Researcher: The target is a flavin reductase like domain-containing protein from Actinomycetota: MSDAAESPTNPQYFRKVFGHLPTGVVVVTGRSLDNELVGVTIGSFASISLDPPLAGFFIGRASRSWSLMAARGKFCANVLAASQTELCWRFAKDATAGTDGSDGSVGSRFDGLEVGVSANGSPVLPDVVATIDCDVHAVHSFGDHDLVVGSVTALRTLQTDVPAMVFVQGKTGDARIIL

The starting nanobody, numbered sequentially along its chain, is: EVQLVESGGGLVQAGDSLRLSCTASGRLFSFSVYAWFRQAPGKEREFVSVIVWRNGITDYADSVRGRFSISADSAKNTVYLQMNSLKPEDTAVYYCAVIQFKPSDEGDSNGRYYHWGQGTQVTVSS

The two are predicted to dock like this:
Amino acid sequence: MSDAAESPTNPQYFRKVFGHLPTGVVVVTGRSLDNELVGVTIGSFASISLDPPLAGFFIGRASRSWSLMAARGKFCANVLAASQTELCWRFAKDATAGTDGSDGSVGSRFDGLEVGVSANGSPVLPDVVATIDCDVHAVHSFGDHDLVVGSVTALRTLQTDVPAMVFVQGKTGDARIIL
Amino acid sequence: EVQLVESGGGLVQAGDSLRLSCTASGRLFSFSVYAWFRQAPGKEREFVSVIVWRNGITDYADSVRGRFSISADSAKNTVYLQMNSLKPEDTAVYYCAVIQFKPSDEGDSNGRYYHWGQGTQVTVSS
Repeated sequence: MSDAAESPTNPQYFRKVFGHLPTGVVVVTGRSLDNELVGVTIGSFASISLDPPLAGFFIGRASRSWSLMAARGKFCANVLAASQTELCWRFAKDATAGTDGSDGSVGSRFDGLEVGVSANGSPVLPDVVATIDCDVHAVHSFGDHDLVVGSVTALRTLQTDVPAMVFVQGKTGDARIIL
Repeated sequence: EVQLVESGGGLVQAGDSLRLSCTASGRLFSFSVYAWFRQAPGKEREFVSVIVWRNGITDYADSVRGRFSISADSAKNTVYLQMNSLKPEDTAVYYCAVIQFKPSDEGDSNGRYYHWGQGTQVTVSS
């Protein structure tokens, strides 16, 4: 086997190895300065601090949805239920530069959804397990991603008996709880 | 601190073009978002256009989409708003704004900073 094939500089191999690390799945939602609804699926969302209450995620520099909501400086993390695979993939397809057609707008991903409004004005997706509302606290660049740190201003559990989504090896599933 | 100076406003006729400039000086963070807003007499300030500095992603209010174009020149720390096919309803004071996020370790108040220019008048006669 070639050392070049199993190198951290081989993006396919890098993603393959990290794919073994299970993550939760959220959709980070917000509004553009033009009040258009935006959202992007995030596997890297985590709590950071209890005092002050901070959370964060990593996002690619080319994300249009994040770029547009960043100007408002507010977002909601929608924790997906295990059954919500369609929402996971719907918001994983980020609209990039050049998607100016009627079907390419970032807001069209919300078509047909019964969208709520969180305490900070961000969209809330239907039937999610929990929501975490944030003001953007800081943005730090690391290579081809940014670390977004949010001050948590409100959070709620919406469903207690529904398993949350897990993402591993490129697939969605649920967590088996072992007591 | 960041200072923004707008220029390029003036009196033009309907159908004309005009280019506004916004030059930034002072400390800019790696993640900055520049926006143009406008305020007509007796109306609230409204969004016109936005550009994300590092990746060039842009957006526009529906009322100007297809007629206005936002761009940036990093060598000059300048953001431009090219305004084509101007209409009397585009008459307003145009403001440049920058939105930045301080690094978390700097010890100032948390959150983002809006910095506004003083504005430049655009008047479109019919």

Modeller: All structures here are computer-generated, and the binding effects are predicted from them, not measured.

Researcher: What does F31K in CDR1 do?

Modeller: Predicted affinity is far lower. F31 rests against the target's A70 and V139, and with lysine no reliable binding arrangement emerges. This nonpolar patch probably suits an aromatic ring much better than a charge.

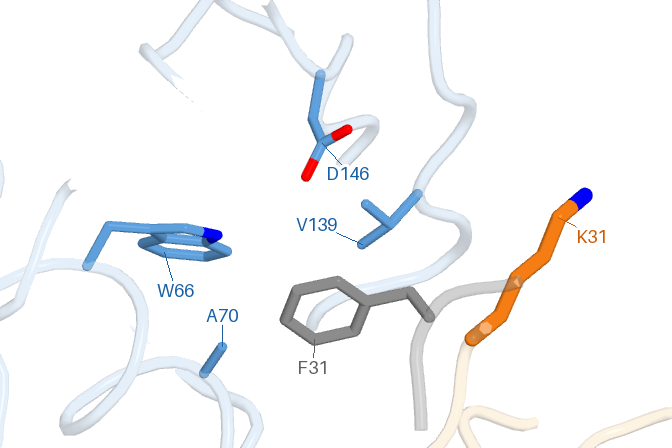
F31K near target A70 and V139, with the old side chain gray, the new one orange and target residues blue. Dashes in these pictures mark polar contacts in a single prediction; only those that persist from model to model count as bonds in the text.

Researcher: And A35H, also in CDR1?

Modeller: Computed binding goes down sharply. A35 only grazes the target's L33, and the histidine mutant has no dependable placement. There may be too little room for a ring.

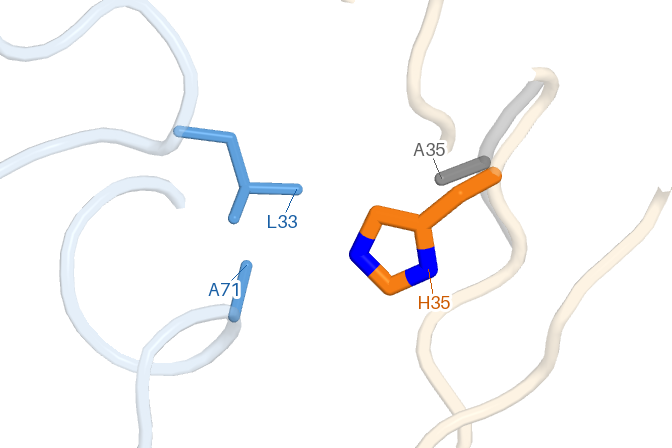
A35H beside target L33 and A71.

Researcher: What about F31L/P103A/G111Y/R112S?

Modeller: The set is predicted to impair binding. L31 keeps target V139 but loses A70, and A103 gives up the proline's packing on target H140. S112 loses the arginine's hydrogen bond to the target's R72 backbone and its packing on R72 and G73. Y111 does reach target G73 and K74, but the nanobody shifts, and the blame can't be divided. The starting design remains the baseline.

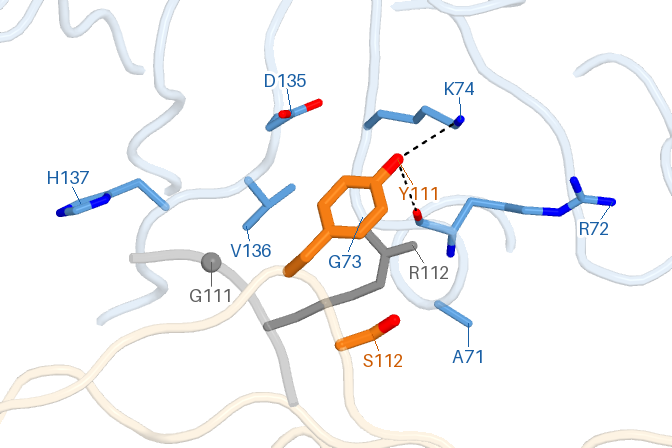
G111Y and R112S near target R72, G73 and K74.

Researcher: And P103T alone, in CDR3?

Modeller: Predicted affinity is higher, so this becomes the baseline. Where proline packed on target H140, threonine hydrogen-bonds to it through the backbone. The binder's K102 also gains packing on target A138 and a backbone-to-backbone bond with V139. Proline lacks an amide hydrogen and restricts the chain, so replacing it plausibly lets CDR3 pair with this target strand.

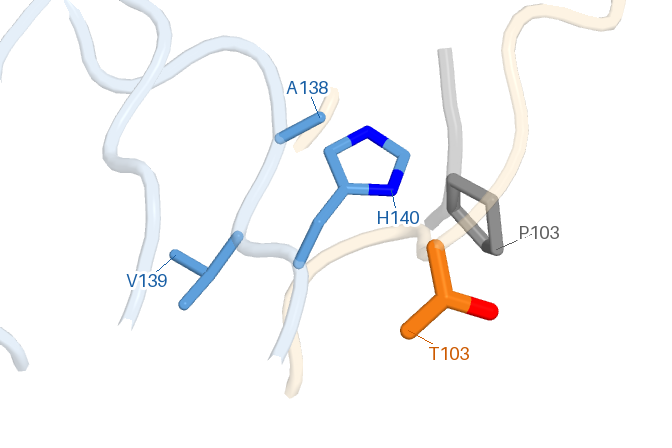
P103T alongside target A138, V139 and H140.

Researcher: What happens with V33Y/V52D/W53L?

Modeller: Computed binding goes up, and all three carry forward. V33 packed on A71 in the target's helix; tyrosine keeps that, reaches S67 and hydrogen-bonds to its backbone. In CDR2, D52 adds a hydrogen bond to S67 where valine only packed. Position 53 has no lasting contact either way. Elsewhere, binder N110 picks up target D135 while binder I99 loses its packing on A71. Giving S67 polar partners may explain the gain, though no mutation is isolated.

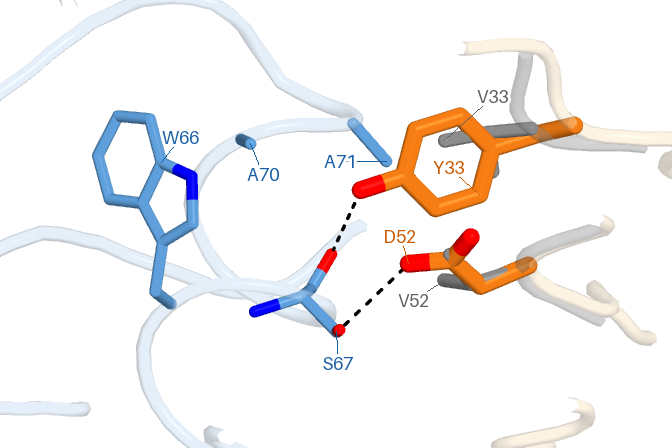
V33Y and V52D near target S67 and A71.

Researcher: How does F101L/K102A/D105E/Y113T fare?

Modeller: This CDR3 combination is predicted to improve binding and becomes the baseline. L101 keeps only V139 of the phenylalanine's target partners, dropping A70, G73 and V136. A102 loses packing on target H137 and A138 but retains the backbone bond to V139. E105 loses a hydrogen bond to H137, and position 113 stays out of contact. Meanwhile, binder F31 moves from target A70 onto H140, S141 and D146. Trimming CDR3 may let that ring settle better, but with so many losses, the contacts don't fully explain the result.

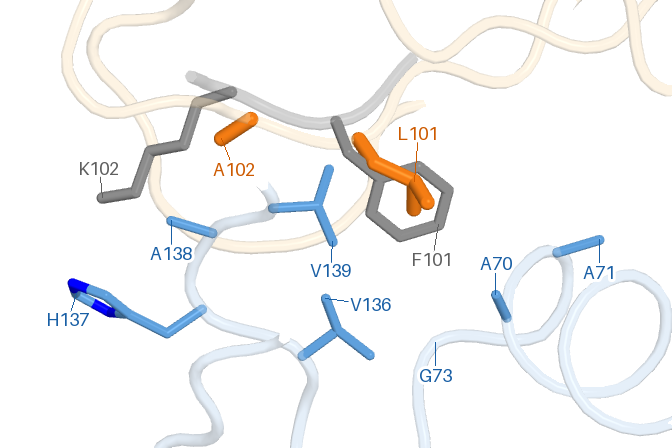
F101L and K102A near target V136, A138 and V139.

Researcher: What about F31Y/G56L/A102W/R112D?

Modeller: Predicted affinity is much lower, with no credible complex. Binder G56 had no regular contact, but F31 sat on the target's strand, A102 paired with V139, and R112 bonded to the backbone of target A71 and R72. Aspartate is short and probably repelled by those carbonyls, and the other three add bulk. Any of them could contribute.

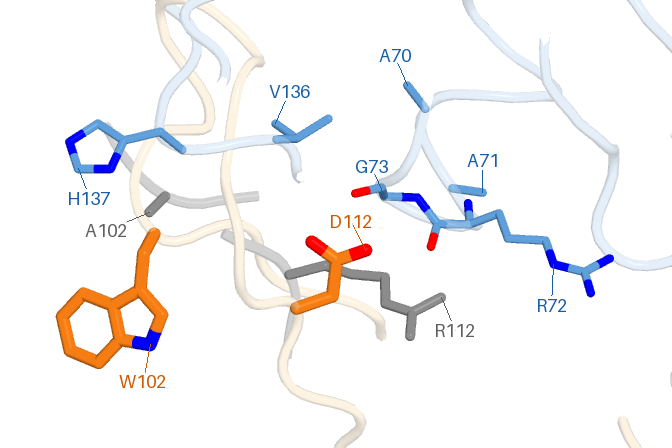
A102W and R112D, overlaid on the baseline's pose, near target A71, R72 and V136.

Researcher: And D52L/G56R/D59V/L101R?

Modeller: Computed binding goes down steeply, and the nanobody finds no convincing position. The mutations remove D52's hydrogen bond to target S67 and D59's salt bridge with target R64, and put a charge where L101 met target V139. Swapping two acids away while adding two arginines seems ill suited to a site bearing R61, R64 and R72.

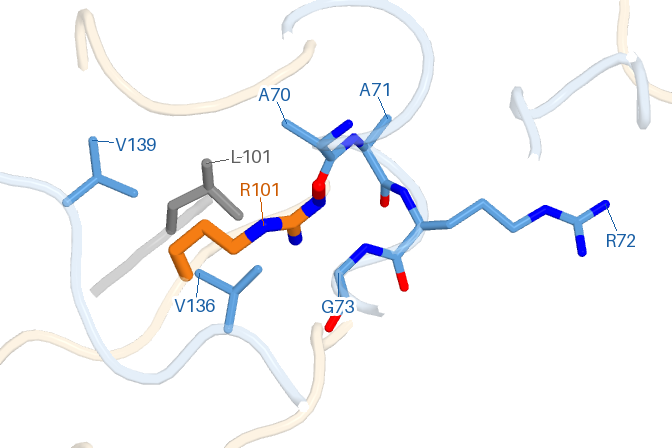
L101R near target A70, V136 and V139.

Researcher: What does R54K do in CDR2?

Modeller: Predicted affinity is about the same, and the baseline keeps arginine. Lysine still packs on target R61, losing both the salt bridge to D146 and the close approach of like charges with R61. Binder N55 regains a hydrogen bond to S67. These changes may cancel, and the salt bridge appears dispensable.

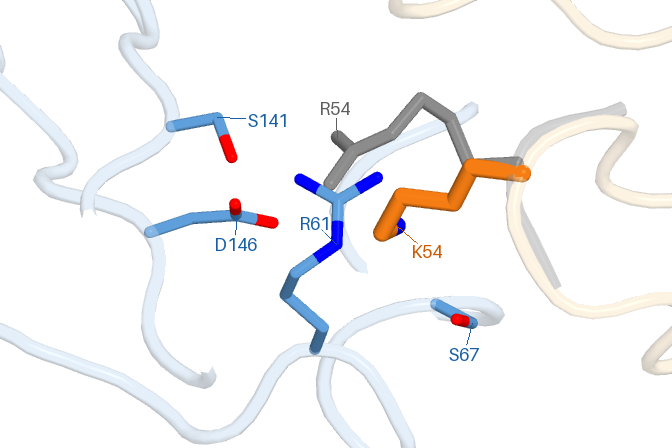
R54K near target R61 and D146.

Researcher: How about I57L/T58K/Y114W?

Modeller: The trio is predicted to impair binding severely. L57 keeps target R64 and S67 and adds L68 and A97, K58 retains the backbone bond to R64, and W114 packs on target L33, which tyrosine only brushed. However, binder F31 loses target S141 and D146. That loss, or the new positive charge near R64, might matter, but the contacts don't account for so large a drop.

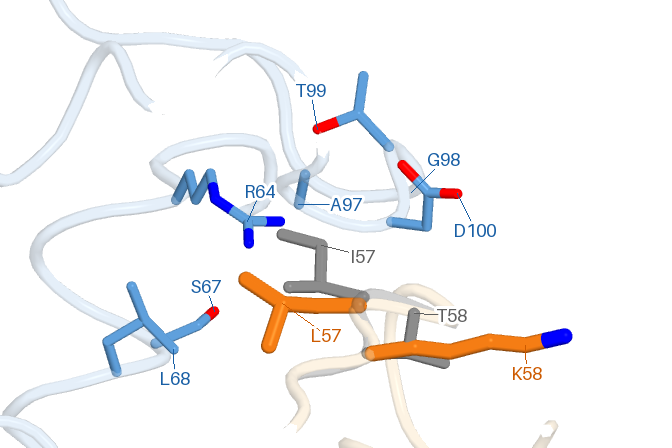
I57L and T58K near target R64, S67 and L68.

Researcher: And T103F?

Modeller: Computed binding goes down. In the baseline, T103 lies lightly against target A138, V139 and H140. Phenylalanine makes no sustained contact, and binder L101 loses its packing on V139. A large ring may disturb how the loop lies along the strand.

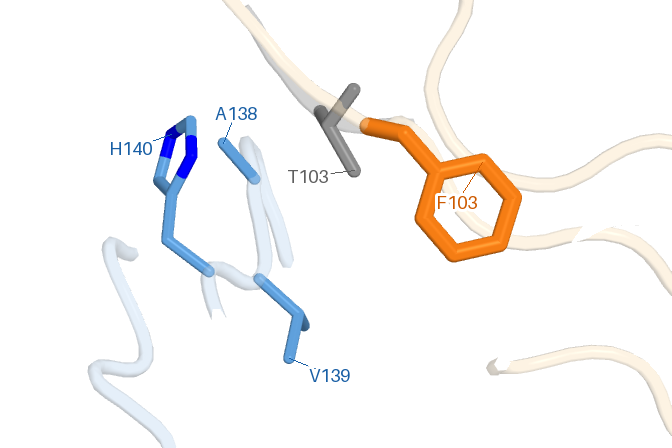
T103F alongside target A138, V139 and H140.

Researcher: What about L101V?

Modeller: Computed binding is essentially unchanged, so leucine stays. The shorter valine only skims target A70 and V139. Binder F31 trades H140, S141 and D146 for A70, which binder Y33 now touches too. The neighbouring rings seem to compensate, suggesting that F31 has more than one workable position.

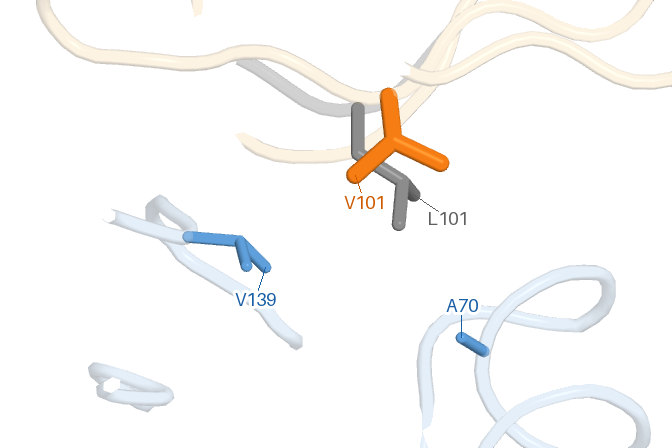
L101V near target A70 and V139.

Researcher: What comes of D52K/D59N/I99P/G111Q?

Modeller: Predicted affinity is drastically lower, and no trustworthy arrangement forms. D52, the partner of target S67, reverses its charge, and N59 cannot form a salt bridge with target R64. I99 had little contact, but proline could distort the base of CDR3. G111 paired with the target's V136 backbone, perhaps in a conformation that favors glycine. These explanations can't be separated.

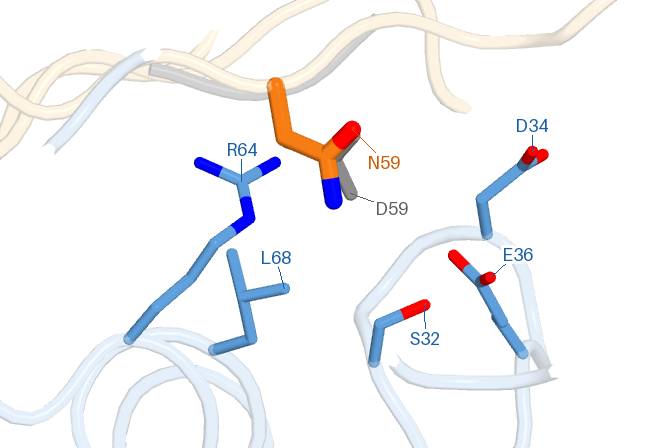
D59N, overlaid on the baseline's pose, near target E36, R64 and L68.

Researcher: And I57V/T58K/I99V?

Modeller: Together they are predicted to impair binding. V57 still packs on target R64 and S67, K58 keeps the backbone bond to R64, and V99 sits closer against target A71. Binder Y33 loses its bond to the S67 backbone, though N55 gains one to that serine. Both mutants containing T58K fare worse, which casts suspicion on lysine beside R64, but both also alter I57.

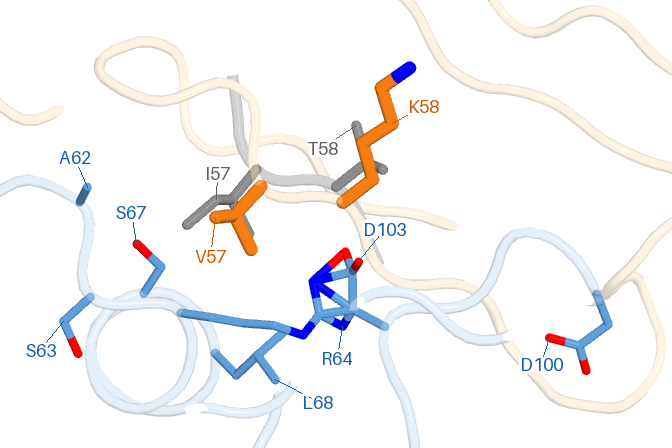
I57V and T58K near target R64 and S67.

Researcher: What does Y33M/G56I/S104Q do?

Modeller: Computed binding goes down. Methionine keeps the packing on target A71 but lacks the hydroxyl to bond with the S67 backbone. Q104 merely packs on target H140, where serine made two kinds of hydrogen bond, and I56 makes no consistent contact. The lost bonds are a likely cause, despite added S67 contacts from binder D52 and N55, though replacing glycine could also strain CDR2.

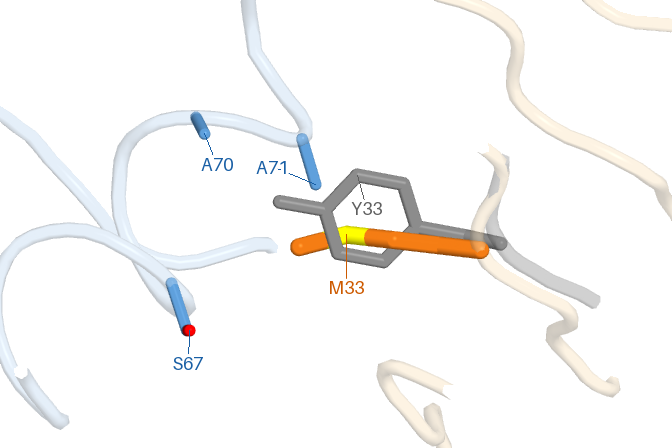
Y33M near target S67, A70 and A71.

Researcher: Which design comes out best overall?

Modeller: The baseline carrying V33Y/V52D/W53L/F101L/K102A/P103T/D105E/Y113T, whose predicted affinity is far higher than the start's and whose interface is confidently modelled: EVQLVESGGGLVQAGDSLRLSCTASGRLFSFSYYAWFRQAPGKEREFVSVIDLRNGITDYADSVRGRFSISADSAKNTVYLQMNSLKPEDTAVYYCAVIQLATSEEGDSNGRTYHWGQGTQVTVSS

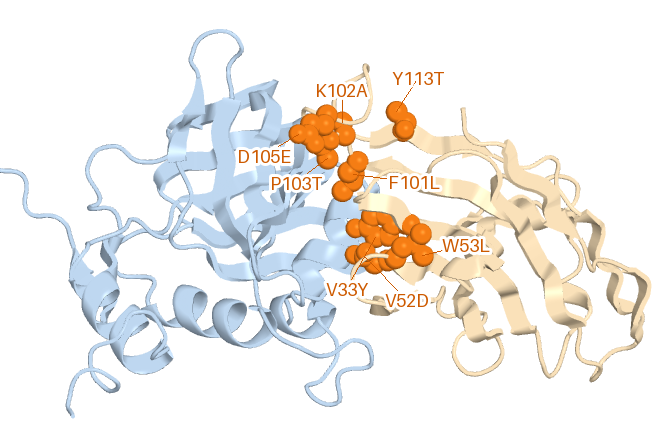
The whole final complex, with the target pale blue, the binder pale orange and side chains that differ from the start as orange spheres.

Researcher: What does this target want from a binder?

Modeller: Along the target's V136 to S141 strand, the predictions favor phenylalanine at binder position 31 and a CDR3 that pairs through its backbone, with G111, A102 and S104 supplying hydrogen bonds. Threonine is preferred to proline or phenylalanine at 103, and leucine or valine serves at 101.

Against the target's helix, they favor Y33 and D52 as partners for S67, I57 for packing, an acid at 59 facing R64, and R112 reaching the backbone of A71 and R72. Position 54 accepts arginine or lysine. Framework residues F47 and V50 cover target L33, though neither is varied.

The clearest things to avoid are lysine at 31 and histidine at 35. Removing the acids at 52 and 59, putting lysine at 58, and replacing G56, G111 or R112 also look unfavorable, but only on the evidence of combined mutations. Extra contacts alone don't ensure higher predicted affinity.